Interviewer: The target is a cupin from unclassified Chloroflexota, possibly a single domain of it: MSRPELEARLRSEGLDAGAWSNGPGDRYAAHLHGYDKVLVCTAGSIRFGLPEHGGSAVLAVGDRLDLPAGTTHDAVVGPAGVTCLEADLPAGRLAELCRRVAGEW

The starting minibinder is: GFEEMLAYFKARLSPEEFKIARRMIRNARYDFEYFKAQGASPEELQELYDSAFQDVERYIRAYRANGRSTTGLRLH

Designer: All structures and binding effects here are predicted, not measured.

Interviewer: What happens with the binder substitutions Asp31 to Glu and Leu75 to Asn?

Designer: Predicted affinity rises, making this variant the current lead. In the binder's second helix, Glu31 keeps aspartate's hydrogen bond to the target's Gly34 backbone, but rests against Gly34 instead of the target's Tyr35. In the binder's tail, Asn75 meets the target's Trp20, whereas leucine has no steady partner. Either substitution could account for the gain.

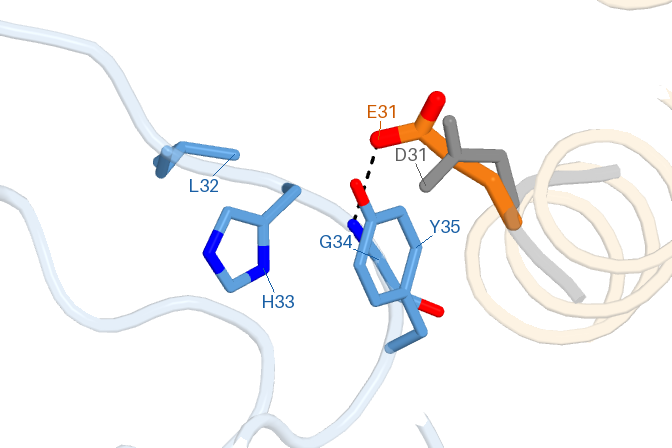
Binder Asp31 to Glu, with the old side chain gray, the new one orange, and target Leu32, His33, Gly34 and Tyr35 blue. Each close-up shows one of several predicted models, with close polar atoms joined by dashes; the text goes by what most predictions agree on, which may be fewer bonds.

Interviewer: What about Arg74 to Trp, in that tail?

Designer: Predicted affinity is about the same, so arginine stays. Arg74 lies against the target's Tyr28, while tryptophan finds no lasting contact, suggesting that this interaction contributes little in the current lead.

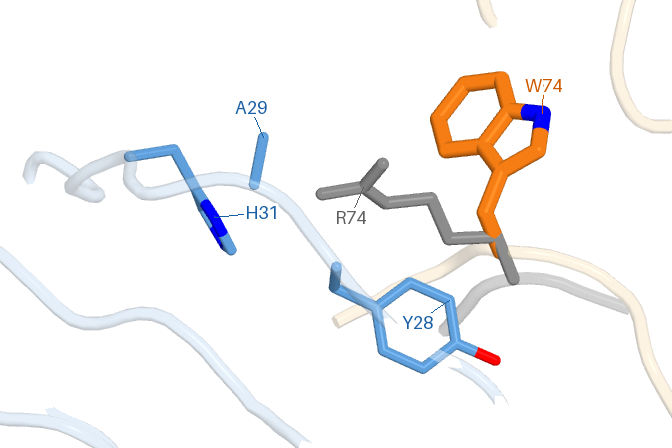
Binder Arg74 to Trp, with target Tyr28, Ala29 and His31.

Interviewer: And Asn27 to His, in the binder's second helix?

Designer: That variant underperforms badly in silico. Asn27 fits against the target's Tyr35 and Asp88 and hydrogen bonds to the latter. With histidine, the binder cannot be placed reliably. The ring may be too bulky for a spot where a small amide supplies both fit and a hydrogen bond.

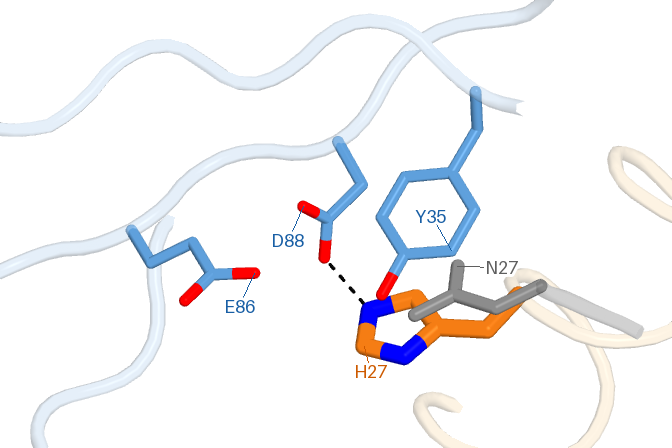
Binder Asn27 to His, with target Tyr35, Glu86 and Asp88.

Interviewer: How does His76 to Pro fare, at the binder's C-terminus?

Designer: It outperforms the current lead in silico and replaces it. Histidine touches only the target's Trp20, whereas proline also reaches Tyr28, Ile46, Phe48 and Ala75, and its backbone hydrogen bonds to the target's Lys37 and His73. A nonpolar ring probably suits this largely hydrophobic pocket among the target's strands.

Elsewhere, binder Glu31 gains contact with target Tyr35, and binder Arg74 forms a salt bridge with target Asp88, though it also approaches the positive charge of Lys37.

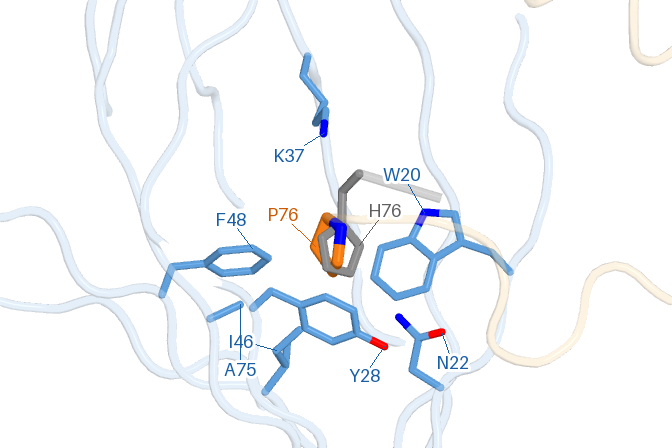
Binder His76 to Pro, with target Trp20, Tyr28, Lys37, Ile46, Phe48 and Ala75.

Interviewer: Back in the binder's second helix, what does Tyr34 to His do?

Designer: Predicted affinity falls. Tyrosine spans the target's loop residues Gly34, Ala69 and Ala91. Histidine loses Ala69, although binder Phe35 picks up contact with target Gly34. These small residues probably offer a surface that the larger, less polar ring covers better.

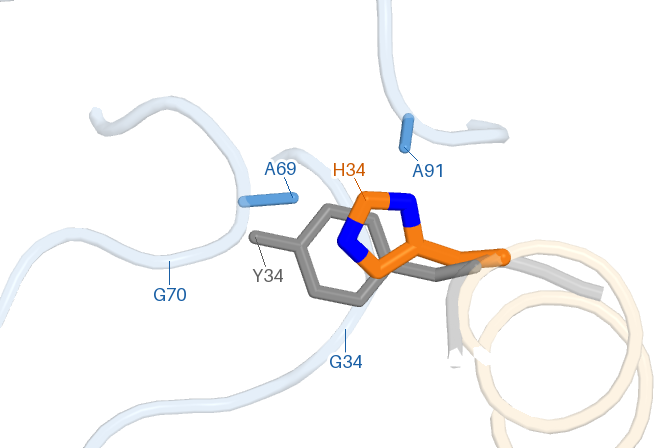
Binder Tyr34 to His, with target Gly34, Ala69, Gly70 and Ala91.

Interviewer: And Tyr34 to Pro at the same position?

Designer: Here predicted affinity falls sharply. No dependable binding arrangement emerges to compare with tyrosine's loop contacts. Proline removes the aromatic face and lacks the backbone NH used in helical hydrogen bonding, so it may disturb the helix too.

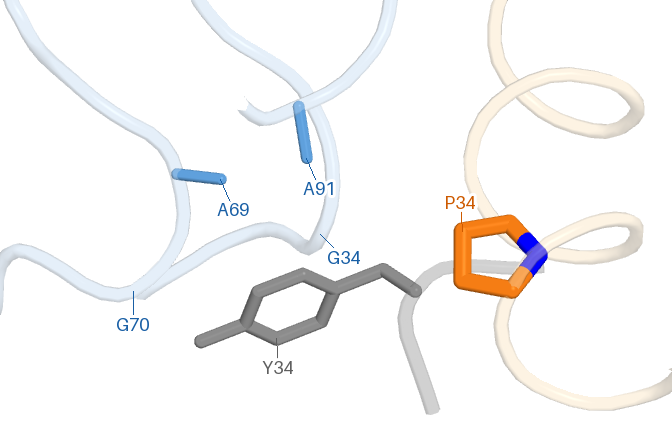
Binder Tyr34 to Pro, with target Gly34, Ala69, Gly70 and Ala91.

Interviewer: What comes of Thr71 to Ser, in the binder's tail?

Designer: The variant is level with the current lead in silico, and threonine stays. Both residues only graze the target's Ser21, so threonine's extra methyl group seems to matter little.

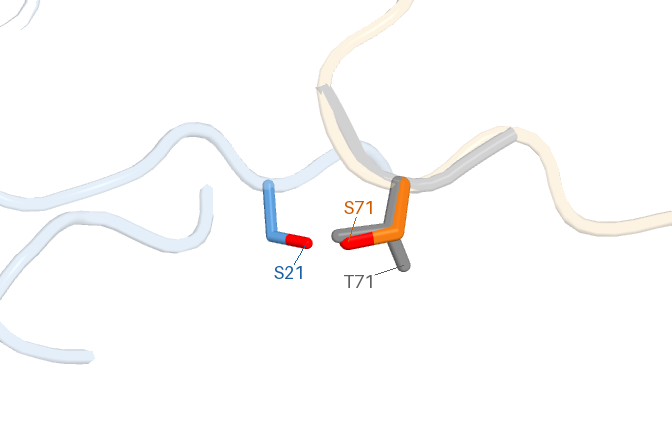
Binder Thr71 to Ser, with target Ser21.

Interviewer: What about the binder's Tyr34 to Val?

Designer: It underperforms by a wide margin in silico. The binder docks differently, with Val34 against the target's Val58 and Ala60 instead of Gly34, Ala69 and Ala91. A short, branched side chain probably cannot replace the ring that helps hold the original arrangement.

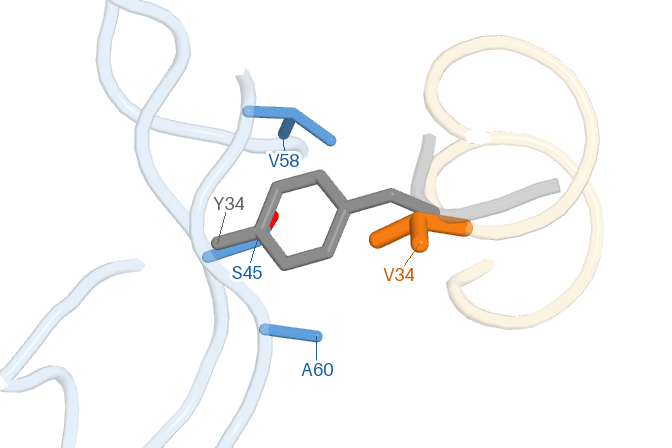
Binder Tyr34 to Val, with the old binder overlaid on the new placement, beside target Ser45, Val58 and Ala60.

Interviewer: And Arg23 to Ser, earlier in that helix?

Designer: Predicted affinity hardly moves, and the substitution is not kept. Serine gives up arginine's salt bridge to the target's Asp16 and gains no steady contact. Binder Arg26 loses its bridge to Asp16 as well, so those charge pairs appear dispensable.

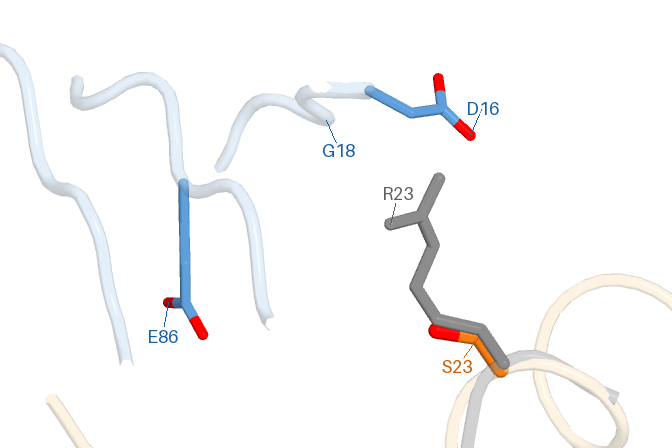
Binder Arg23 to Ser, with target Asp16, Gly18 and Glu86.

Interviewer: What if the binder takes Tyr34 to Gln together with Arg74 to Ile?

Designer: Predicted affinity falls steeply, and the binder's position becomes uncertain. In the current lead, Arg74 now forms salt bridges with the target's Glu86 and Asp88, hydrogen bonds to its Tyr35 and leans on its Trp20. Isoleucine's side chain cannot make those polar interactions, and glutamine lacks the ring of binder Tyr34. Either loss, or both, could be responsible.

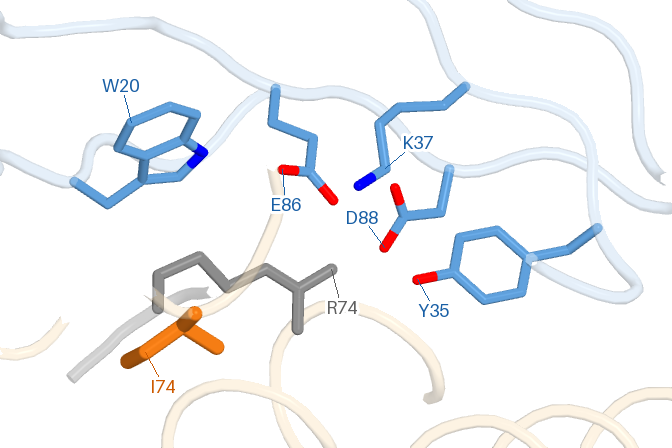
Binder Arg74 to Ile, with target Trp20, Tyr35, Lys37, Glu86 and Asp88.

Interviewer: How does the binder's Glu31 to Tyr compare?

Designer: It greatly underperforms the current lead in silico. Glutamate lies along the target's His33, Gly34 and Tyr35 and hydrogen bonds to the Gly34 backbone, while the tyrosine variant yields no trustworthy complex. A bulky ring may not fit where an acidic side chain can approach the backbone.

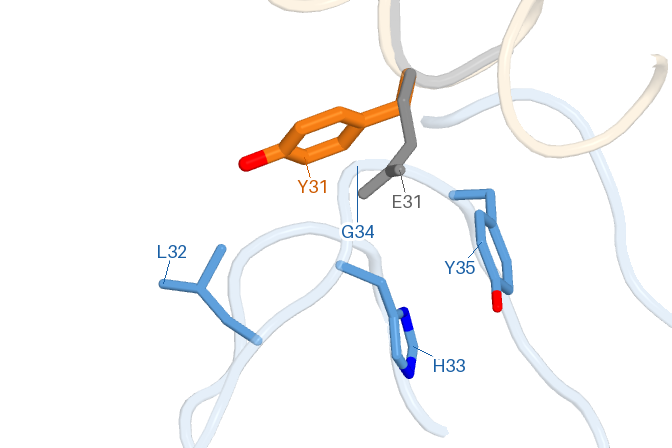
Binder Glu31 to Tyr, with the variant overlaid on the earlier placement, beside target Leu32, His33, Gly34 and Tyr35.

Interviewer: What about Tyr30 to Leu with Phe35 to Ile, both in the binder's second helix?

Designer: The pair brings a large fall in predicted affinity. Leu30 retains tyrosine's contacts with the target's Tyr35, Leu89 and Pro90 and adds Asp88, while Ile35 loses phenylalanine's faint touch on the target's Leu32 and Gly34. Binder Glu31 stops resting against target His33 and Gly34, and binder Arg26 trades its bridge to target Asp16 for a hydrogen bond to the Asp88 backbone. The helix may sit less snugly, but neither substitution can be singled out.

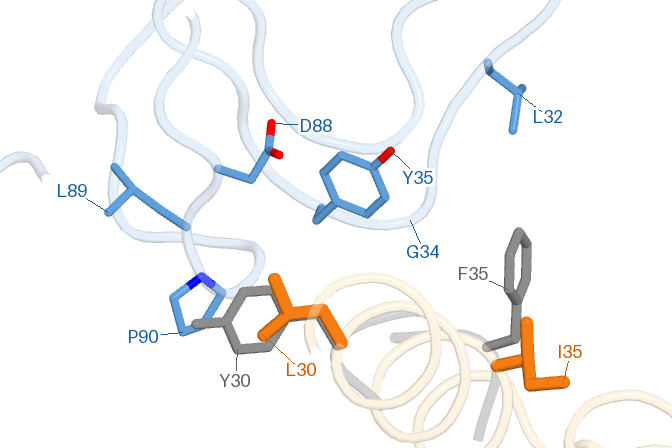
Binder Tyr30 to Leu and Phe35 to Ile, with target Leu32, Gly34, Tyr35, Asp88, Leu89 and Pro90.

Interviewer: And Glu31 to Asp with Tyr34 to Lys, on the same helix?

Designer: This variant underperforms severely in silico. It has no reliable placement, whereas Glu31 and Tyr34 both meet the target around Gly34. Aspartate makes the backbone hydrogen bond in the starting design, so losing the ring is the likelier cause, though the effects are not separated here.

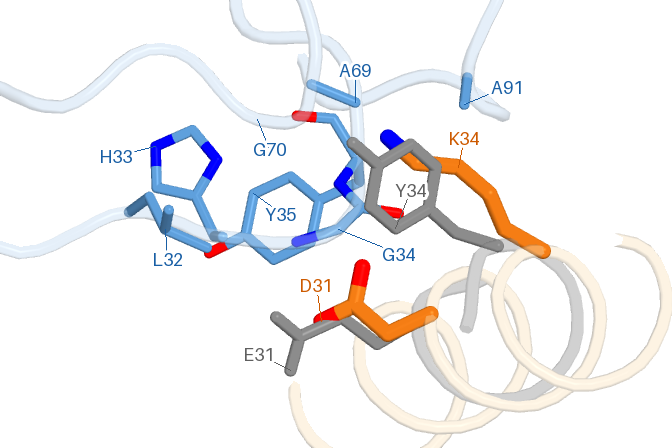
Binder Glu31 to Asp and Tyr34 to Lys, overlaid on the earlier placement, with target His33, Gly34, Tyr35, Ala69 and Ala91.

Interviewer: What follows from Tyr30 to Phe plus Leu73 to Ile in the binder?

Designer: Predicted affinity falls. Phe30 keeps the contacts with the target's Tyr35, Leu89 and Pro90, and either residue at tail position 73 only brushes the target's Asn22. Binder Arg26 loses its seemingly dispensable bridge to target Asp16, and binder Arg74 is no longer near target Lys37. These contacts do not explain the decline.

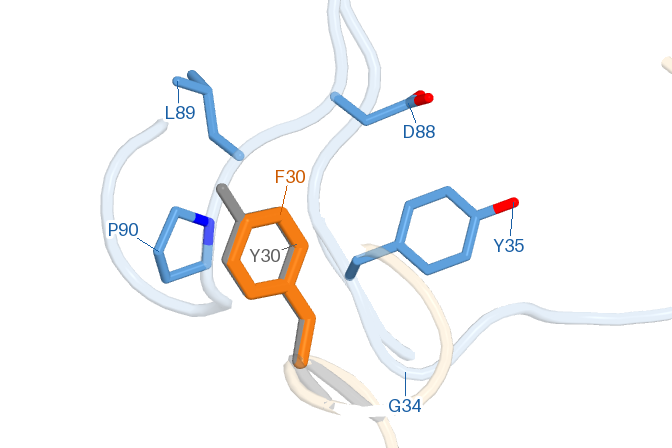
Binder Tyr30 to Phe, with target Tyr35, Asp88, Leu89 and Pro90.

Interviewer: How about Pro76 to Phe, at the binder's tip?

Designer: Predicted affinity rises, and this becomes the current lead. Phenylalanine meets the same target pocket residues as proline, probably filling the space more fully beside aromatic neighbours. Its backbone hydrogen bonds to target His31, His33 and Lys37, dropping His73.

The tail's other contacts shift too: Thr70 hydrogen bonds to the target's Ser21 backbone, while binder Thr71 and Leu73 engage target Asn22. Binder Gly72 loses its backbone bond to Ser21, binder Arg26 its bridge to target Asp16, and binder Glu31 its contact with target Tyr35.

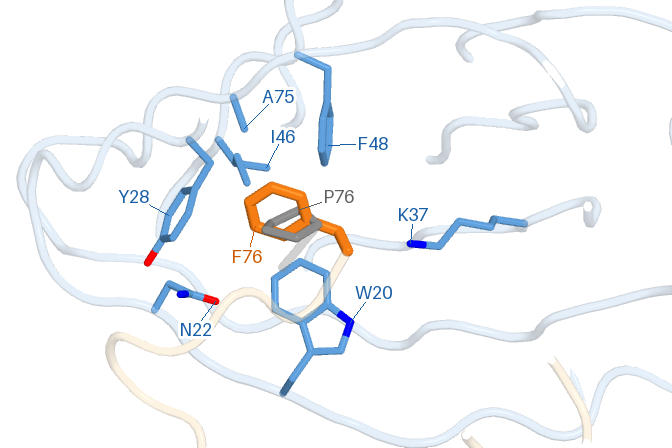
Binder Pro76 to Phe, with target Trp20, Tyr28, Lys37, Ile46, Phe48 and Ala75.

Interviewer: And the binder's Arg74 to Glu?

Designer: It underperforms in silico. Arginine now lies against the target's Tyr28 and His31, hydrogen bonding to His31 and the Ala29 backbone. Glutamate keeps only Tyr28. Binder Thr70, Thr71 and Asn75 lose contacts too, although Glu31 regains target Tyr35. With the tail seated this way, arginine's reach and hydrogen bond donors probably help secure it.

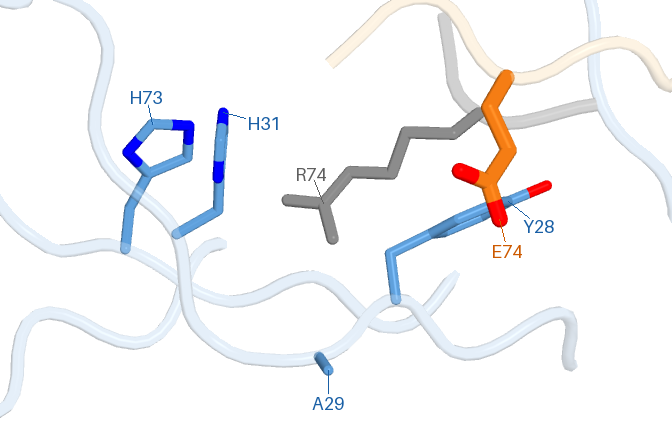
Binder Arg74 to Glu, with target Tyr28, Ala29, His31 and His73.

Interviewer: Which design comes out best overall?

Designer: The one carrying Asp31 to Glu, Leu75 to Asn and His76 to Phe, which far outperforms the start in silico and has a confidently predicted interface: GFEEMLAYFKARLSPEEFKIARRMIRNARYEFEYFKAQGASPEELQELYDSAFQDVERYIRAYRANGRSTTGLRNF

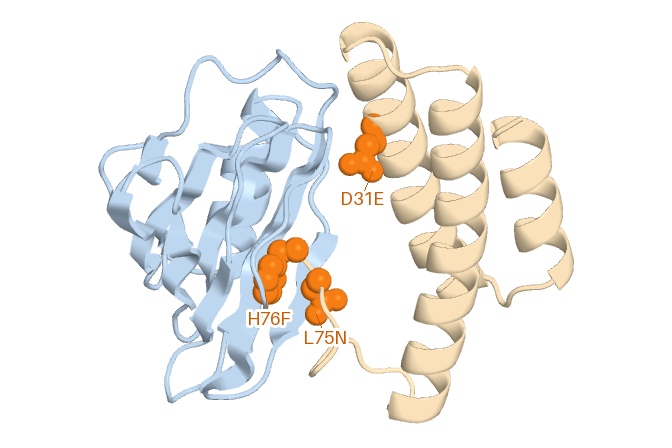
The whole final complex, with the target pale blue, the binder pale orange and side chains that differ from the start as orange spheres.

Interviewer: So what does this target want from a binder?

Designer: The predictions favor a helix and a tail working together. On the helix, they favor positive Arg26 and the small amide of Asn27 facing target Asp88, Tyr30 against target Tyr35, Leu89 and Pro90, an acidic residue at 31 reaching the target's Gly34 backbone, and the broad ring of Tyr34 covering small loop residues.

In the tail, they favor a hydrophobic residue at 76, with phenylalanine the best tried, supported by hydrogen bonds from Arg74 and Asn75. Binder positions 23 and 71 appear tolerant of serine. The predictions argue against bulky rings at binder positions 27 and 31, replacing Tyr34, or making position 74 acidic.